# Nanobody substitutions against an Acidobacteriota copper-binding protein

Target, a copper-binding protein from an Acidobacteriota bacterium: MGPPGYPPPVMNQPYPATGIVVLINRQEGWIEINHDEIKGLMPAMQMEFWVKDKALLDNAKAGDRVDFTIIETPKGEYLTELRRATSNSPSP

Starting nanobody, numbered sequentially along the chain: DVQLQASGGGSVQAGGSLRLSCVASQNLDIFKNFGWYRQVPGSQRERVALIHGTFIKYAGSVEGRFTISRDNAKNSIYLQMNNLKPEDSAVYYCRALGSGDYWGQGTQVTVSS

The predicted pose of the binder on its target:
Amino acid sequence: MGPPGYPPPVMNQPYPATGIVVLINRQEGWIEINHDEIKGLMPAMQMEFWVKDKALLDNAKAGDRVDFTIIETPKGEYLTELRRATSNSPSP
Amino acid sequence: DVQLQASGGGSVQAGGSLRLSCVASQNLDIFKNFGWYRQVPGSQRERVALIHGTFIKYAGSVEGRFTISRDNAKNSIYLQMNNLKPEDSAVYYCRALGSGDYWGQGTQVTVSS
Repeated sequence: MGPPGYPPPVMNQPYPATGIVVLINRQEGWIEINHDEIKGLMPAMQMEFWVKDKALLDNAKAGDRVDFTIIETPKGEYLTELRRATSNSPSP
Repeated sequence: DVQLQASGGGSVQAGGSLRLSCVASQNLDIFKNFGWYRQVPGSQRERVALIHGTFIKYAGSVEGRFTISRDNAKNSIYLQMNNLKPEDSAVYYCRALGSGDYWGQGTQVTVSS
């Protein structure tokens, strides 16, 4: 049995994600996150995400644990929602 | 001290192929992931390919046309680019991420119609 894989991404579908912010580049409009597994998309890793709106980057800083949403596009993954996990995360 | 040297760019006609190379000054096993990026002046940098262990992901715009690979014996990461289009014209950068974040100097790809 070969190594596990991930299915092809579904374009324009939101993928919820979590992780710890590593670096923010507000001038260029991207954020680097050491993220947990994004189910159905990719394993846990550190990578950068471009933001749809640079104002989202005002809501976090390096070292913060964040909840975020990405959308797959032909040009890559764009982060469309970002919030700091400042207290206990509710359990569903 | 890690250095990445990118090469293999050039000018080709649409439909042609190029193979980019990125040679690291260190063994590839010290890094967590590798990528190829491209940028046209005045535009946002785009990640075109990523390799993390056995996981490989491509940008949708290059899926089926580009292939990232590695050769540990040569400390090298490659990007095979087939069926090139004018919109693929850019400076291409390799990246290696480990304890540090390292970028190659770039290699120009120009695709004429």

All structures were predicted and all effects came from comparing those predictions, so nothing here was measured.

## Lys57Tyr

In the starting design, which served as the reference, binder Lys57 in CDR2 lay against target Leu41 and Met42 and formed salt bridges with Glu72 and Glu77. After Lys57Tyr, the binder was predicted to bind far more loosely. The mutant could not be placed reliably on the target, perhaps because a bulky, neutral ring could not pair with the glutamates as lysine had.

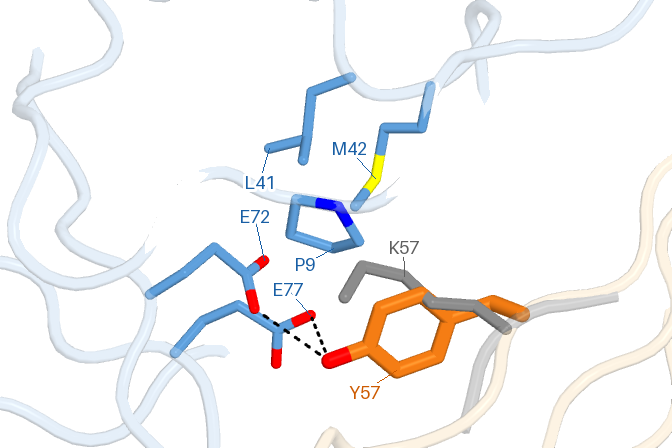
Lys57Tyr, with the old side chain in gray, the new one in orange, and target Leu41, Met42, Glu72 and Glu77 in blue. Dashes in these pictures mark polar contacts in a single prediction; the text goes by what most predictions agree on, which may be fewer bonds.

## Arg95His

Binder Arg95 in CDR3 formed salt bridges with target Glu32 and Glu48. Placed in the reference, Arg95His seemed inconsequential for predicted binding and was not kept.

The histidine only grazed target Glu48. Binder Lys32 and Gln44 gained hydrogen bonds to target Gln46 and the Val51 backbone, respectively. Meanwhile, binder Gly60 lost its backbone bond to target Pro74, and binder Asp101 came near the like-charged target Glu48. Either the salt bridges contributed little or the new bonds made up for them.

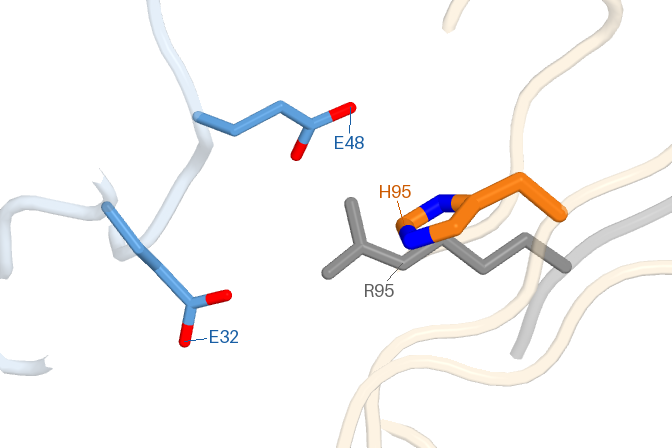
Arg95His with target Glu32 and Glu48.

## His52Leu + Lys57Tyr

In the binder's CDR2, His52 rested on target Met45, while Lys57 paired with target Glu72 and Glu77. Checked in silico, His52Leu + Lys57Tyr looked like a large downgrade. No dependable binding arrangement emerged. Lys57Tyr had done the same alone, so this mutant revealed little about leucine at position 52.

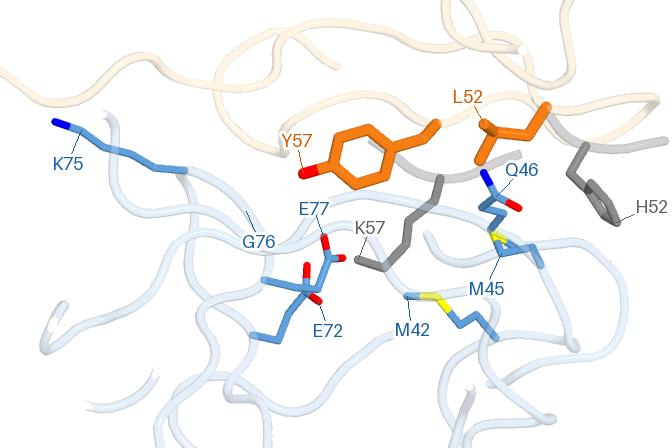
His52Leu + Lys57Tyr with target Met42, Met45, Glu72 and Glu77.

## Leu50Phe

Binder Leu50 in CDR2 made a nonpolar contact with target Met45. Once Leu50Phe was introduced, binding was expected to fall sharply relative to the reference. The binder's position became uncertain. Phenylalanine is also hydrophobic, so the likely difficulty was fitting its larger, rigid ring into the space.

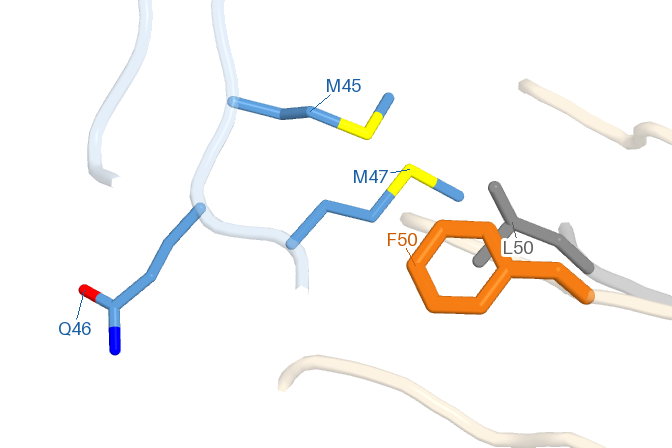
Leu50Phe with target Met45, Gln46 and Met47.

## Phe55Tyr

Binder Phe55 in CDR2 nestled among target Tyr6, Met42, Pro43 and Met45. With Phe55Tyr in place, the target was predicted to be engaged less well than by the reference. Tyrosine lost touch with target Tyr6 but kept the other contacts. Its polar hydroxyl may have been awkward to accommodate in this largely hydrophobic patch.

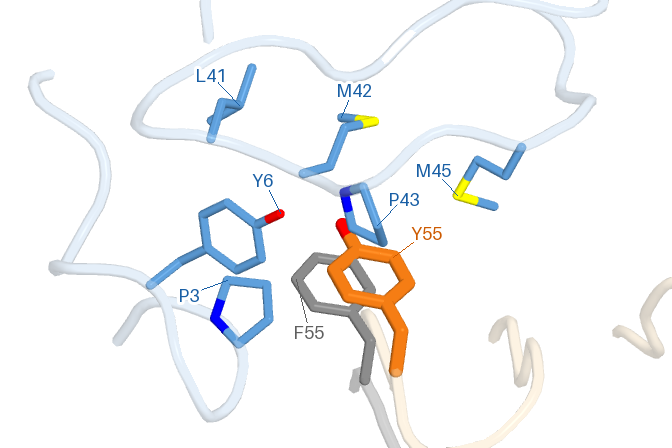
Phe55Tyr with target Tyr6, Met42, Pro43 and Met45.

## Thr54Asp

Binder Thr54 in CDR2 had no consistent partner on the target. Computed binding placed Thr54Asp level with the reference, and it was not adopted. Aspartate found no lasting partner either, which probably explained why the added charge was tolerated.

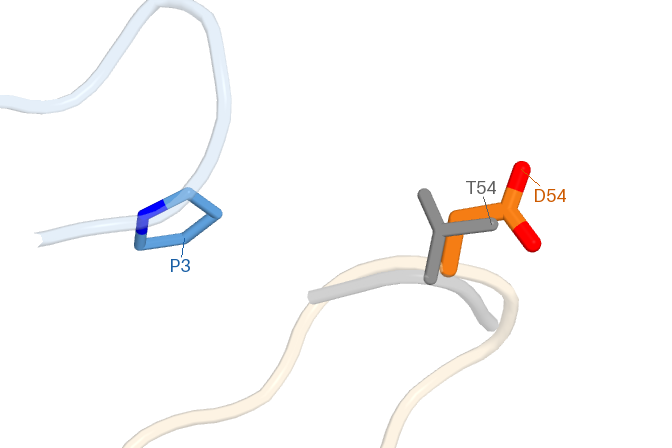
Thr54Asp with target Pro3.

## Leu50Glu

This substitution put an acid at binder Leu50, which had leaned on target Met45. After Leu50Glu, the binder was expected to hold the target much more loosely. No trustworthy complex was obtained. Burying a carboxylate against methionine would cost it its surrounding water, a plausible reason for the loss.

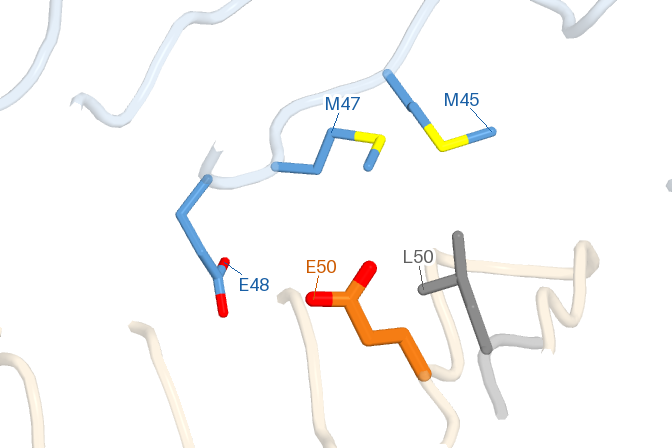
Leu50Glu with target Met45, Met47 and Glu48.

## Ala59Ser + Arg95Tyr

Binder Ala59 in CDR2 just brushed target Pro74, and binder Arg95 paired with target Glu32 and Glu48. In the reference, Ala59Ser + Arg95Tyr seemed highly unfavorable to predicted binding. The model left the binder's placement unresolved. A polar serine, a bulky tyrosine or both could have been responsible, as neither was tested alone.

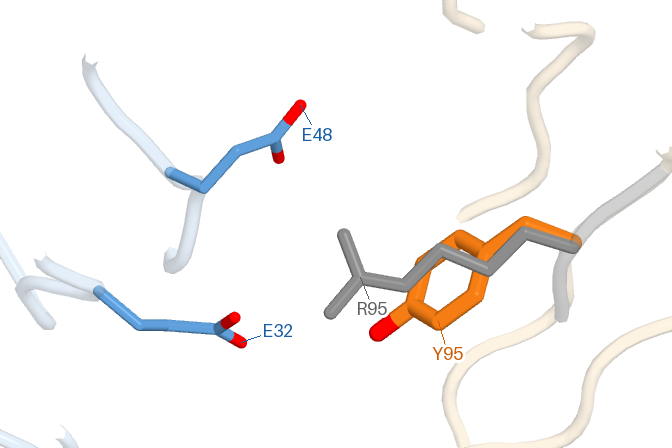
Arg95Tyr, with the mutant laid onto the reference pose beside target Glu32 and Glu48.

## Arg95Lys

This substitution preserved the positive charge with which binder Arg95 met target Glu32 and Glu48. On computational checking, Arg95Lys looked like a wash, and the reference stayed unchanged.

Lysine lay against target Glu48 without a salt bridge. The backbones of binder Gly98 and Gly100 gained hydrogen bonds to target Glu48 and Glu32, respectively, and binder Asp101 bonded to target Asn25. Binder Tyr37 lost its hold on target Glu48, and binder Arg47 lost its bond to that residue's backbone. As with histidine, gains and losses may have cancelled.

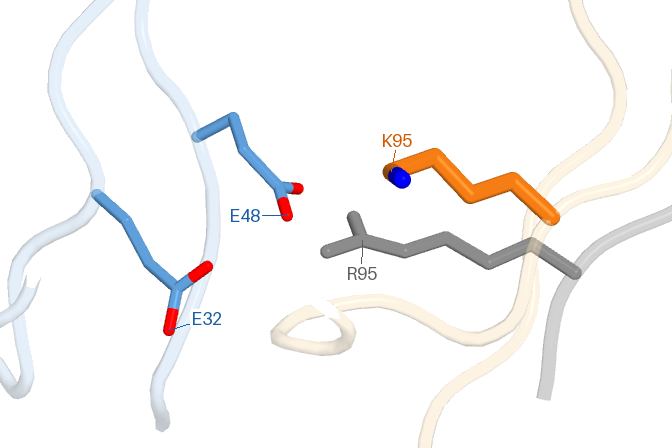
Arg95Lys with target Glu32 and Glu48.

## Phe55Met + Leu97Met

Binder Phe55 occupied the hydrophobic patch around target Met42 and Pro43, while Leu97 in CDR3 touched target Gln46. Once Phe55Met + Leu97Met was considered, binding was expected to drop far below that of the reference. The mutant had no well-defined bound position. Flexible methionine may have been a poor stand-in for the flat ring, although the change at position 97 could also have contributed.

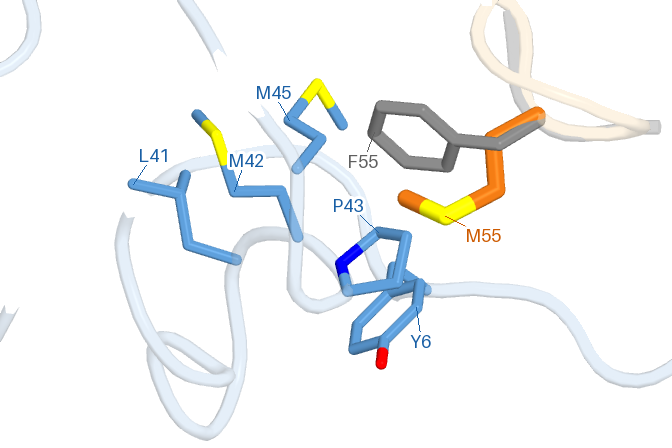
Phe55Met, with the mutant laid onto the reference pose beside target Tyr6, Met42, Pro43 and Met45.

## Ala59Val

The methyl group of binder Ala59 scarcely reached target Pro74. With Ala59Val in place, the target was predicted to be engaged better than by the reference. Valine rested against target Lys75, suggesting that its extra carbons added useful nonpolar contact along this target loop. The mutant became the reference.

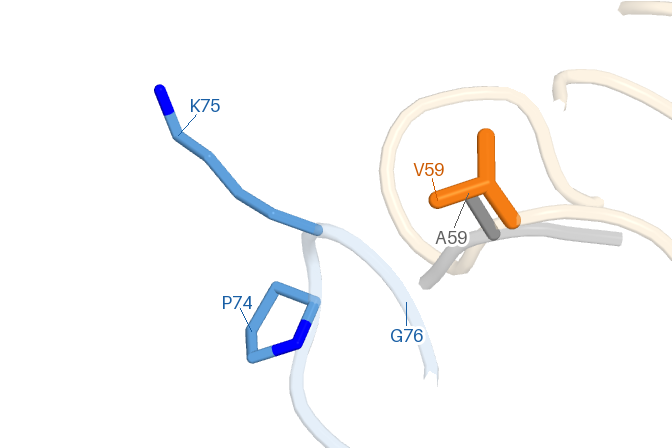
Ala59Val with target Pro74, Lys75 and Gly76.

## Lys57Thr + Arg95Met

Binder Lys57 touched target Met42 and paired with Glu72 and Glu77, while binder Arg95 paired with target Glu32 and Glu48. The prediction placed Lys57Thr + Arg95Met far below the reference, which now carried Val59. No reliable interface emerged. Removing positive charge opposite an acidic surface was a plausible cause, but the share of each substitution remained unknown.

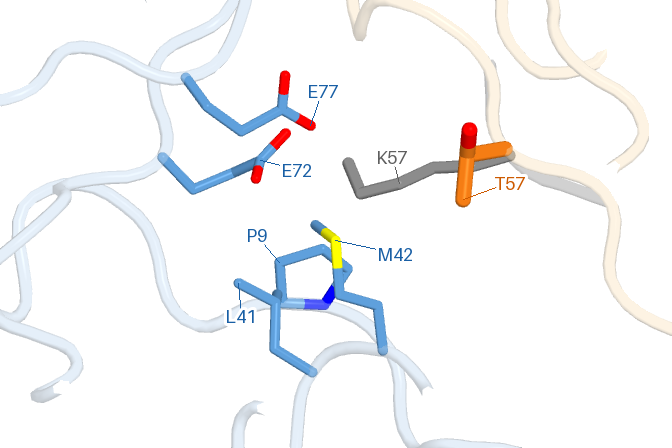
Lys57Thr, with the mutant laid onto the reference pose beside target Met42, Glu72 and Glu77.

## Lys57Gln

Here a neutral amide replaced the amine that linked binder Lys57 to target Glu72 and Glu77. After Lys57Gln, the binder was predicted to bind far more weakly. Its position on the target could not be established. Glutamine is fairly long, flexible and polar, so the result pointed to lysine's charge and reach as the important features.

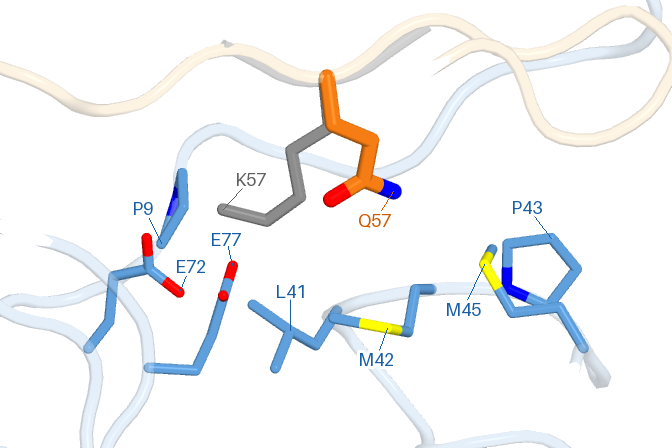
Lys57Gln, with the mutant laid onto the reference pose beside target Leu41, Met42, Glu72 and Glu77.

## Phe55Asn + Arg95Ile

Binder Phe55 contacted target Tyr6, Met42, Pro43 and Met45, and binder Arg95 bridged to target Glu32 and Glu48. Added to the reference, Phe55Asn + Arg95Ile appeared very unfavorable to modelled binding. The complex was too uncertain to interpret. A small amide probably covered the hydrophobic patch poorly, though the isoleucine may have mattered too.

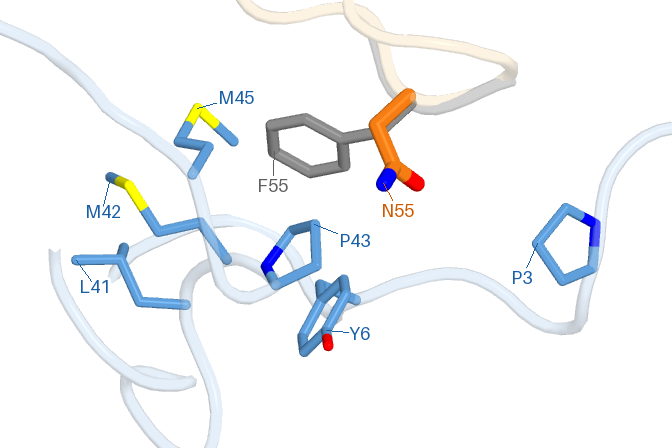
Phe55Asn, with the mutant laid onto the reference pose beside target Tyr6, Met42, Pro43 and Met45.

## Phe55His

This mutant put a smaller, more polar ring where binder Phe55 met target Tyr6, Met42, Pro43 and Met45. In silico, Phe55His looked like a downgrade.

Histidine retained only target Pro43, and the binder shifted. Binder Asn33 gained a hydrogen bond to target Glu32, and binder Arg47 and Leu50 settled against target Glu48 and Met47, respectively. Binder Leu97 left target Gln46, and binder Asp101 moved away from the like-charged target Glu32. The rearrangement apparently did not repay the lost hydrophobic contact.

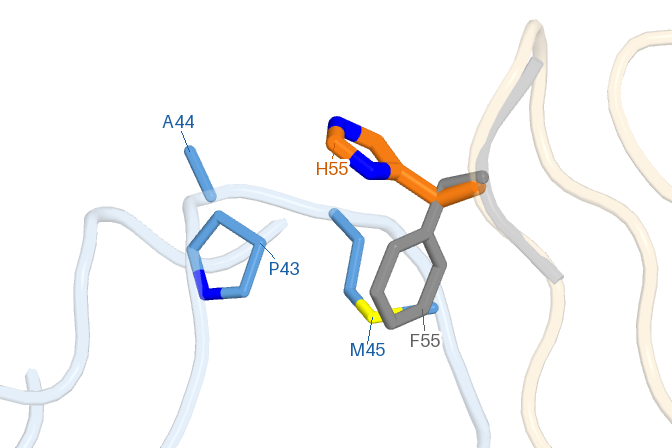
Phe55His, with the reference binder laid onto the new pose beside target Pro43, Ala44 and Met45.

## Leu50Ile + Lys57Leu

Binder Leu50 touched target Met45, while binder Lys57 reached target Met42, Glu72 and Glu77. Once Leu50Ile + Lys57Leu was introduced, binding was expected to decrease relative to the reference.

Isoleucine kept the contact with target Met45, and binder Leu57 and Arg47 both lay against target Met47. The missing salt bridges were a likely cost. The new nonpolar contacts may have made the loss milder than in the other Lys57 mutants, but neither substitution was isolated.

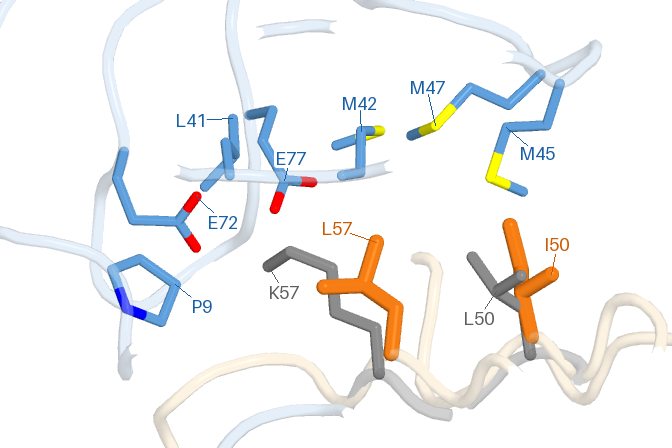
Leu50Ile + Lys57Leu with target Met42, Met45, Met47, Glu72 and Glu77.

## Asn33Gln

Binder Asn33 in CDR1 formed a hydrogen bond to the backbone of target Gln46. With Asn33Gln in place, predicted engagement of the target was worse than with the reference. The longer glutamine kept that bond, and binder Asp101 no longer sat near the like-charged target Glu32. These contacts did not explain the decline.

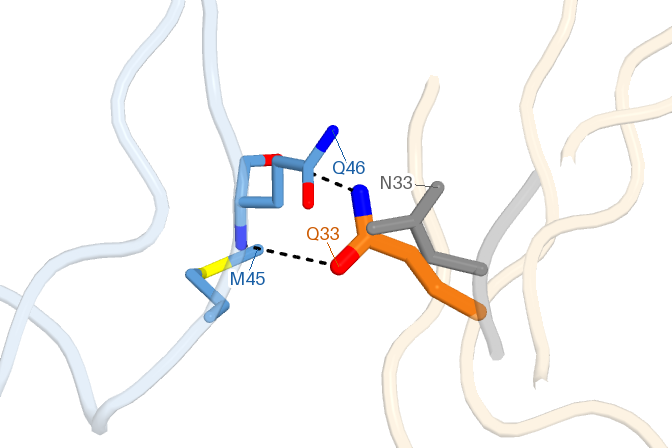
Asn33Gln with target Met45 and Gln46.

## Phe55Ser + Leu97Ile

Binder Phe55 sat against target Tyr6, Met42, Pro43 and Met45, and binder Leu97 against target Gln46. Computed binding placed Phe55Ser + Leu97Ile far below the reference. The mutant found no convincing position on the target. Serine was probably too small and polar to cover the hydrophobic patch, although an effect of the isoleucine could not be excluded.

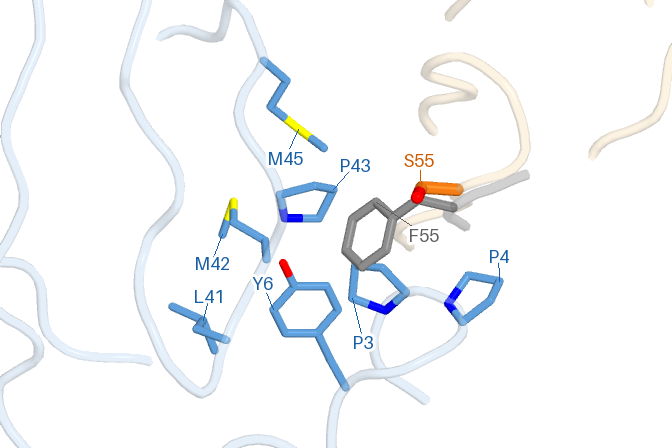
Phe55Ser with target Tyr6, Met42, Pro43 and Met45.

## Asn33Ser + Arg95His

Binder Asn33 bonded to the target Gln46 backbone, and binder Arg95 formed salt bridges with target Glu32 and Glu48. After Asn33Ser + Arg95His, the binder was predicted to bind more tightly than the reference, and both substitutions were kept.

Neither new residue contacted the target consistently, but binder Arg47 gained contact with target Met47. That contact had also appeared in a poorer mutant, so it did not explain the gain alone. Arg95His had been neutral in the starting design, but Asn33Ser was never tested separately, so the credit belonged to the pair.

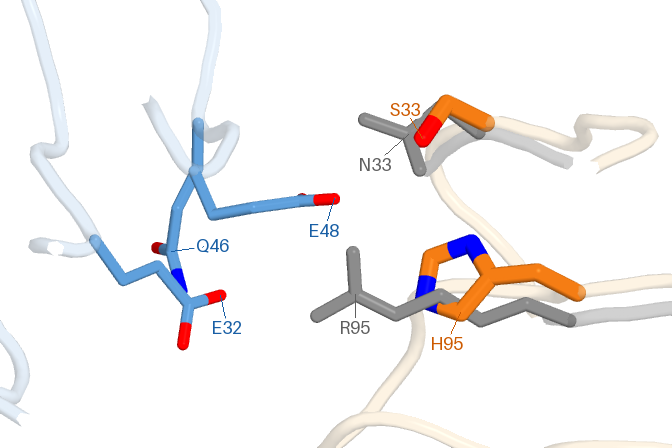
Asn33Ser + Arg95His with target Glu32, Gln46 and Glu48.

## Asn33Ser + Ala59Val + Arg95His

The best design overall carried these three substitutions. It was predicted to bind far better than the starting nanobody, and its interface was modelled with confidence.

Final nanobody: DVQLQASGGGSVQAGGSLRLSCVASQNLDIFKSFGWYRQVPGSQRERVALIHGTFIKYVGSVEGRFTISRDNAKNSIYLQMNNLKPEDSAVYYCHALGSGDYWGQGTQVTVSS

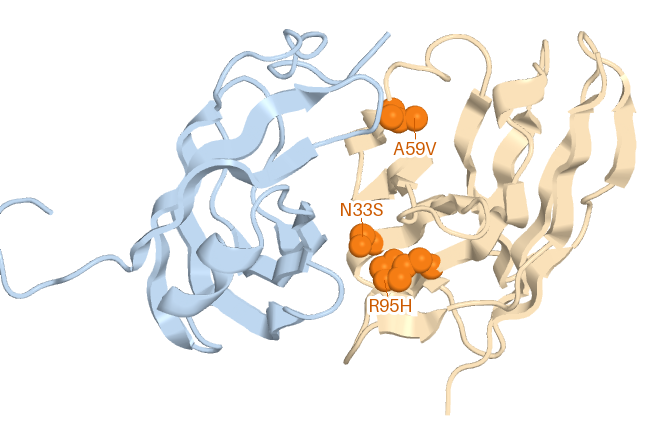
The final complex, with the target in pale blue, the binder in pale orange, and the side chains of binder Ser33, Val59 and His95 as orange spheres.

The predictions favored a CDR2 that matched both the hydrophobic and the acidic parts of the target. This meant phenylalanine at binder position 55 against target Tyr6, Met42 and Pro43, leucine at 50 against target Met45, and lysine at 57 to pair with target Glu72 and Glu77. At binder position 59, valine against target Lys75 was preferred to alanine. Binder His52 and Leu97 also touched the target, as did framework residues Tyr37, Arg45 and Arg47 around target Glu48, but their individual importance was not tested.

The predictions argued against a neutral residue at binder position 57, a bulky ring or an acid at 50, a more polar ring at 55, and glutamine at 33. Not every salt bridge needed preserving: binder position 95 tolerated lysine or histidine without one, and histidine there was favored together with a small serine at 33.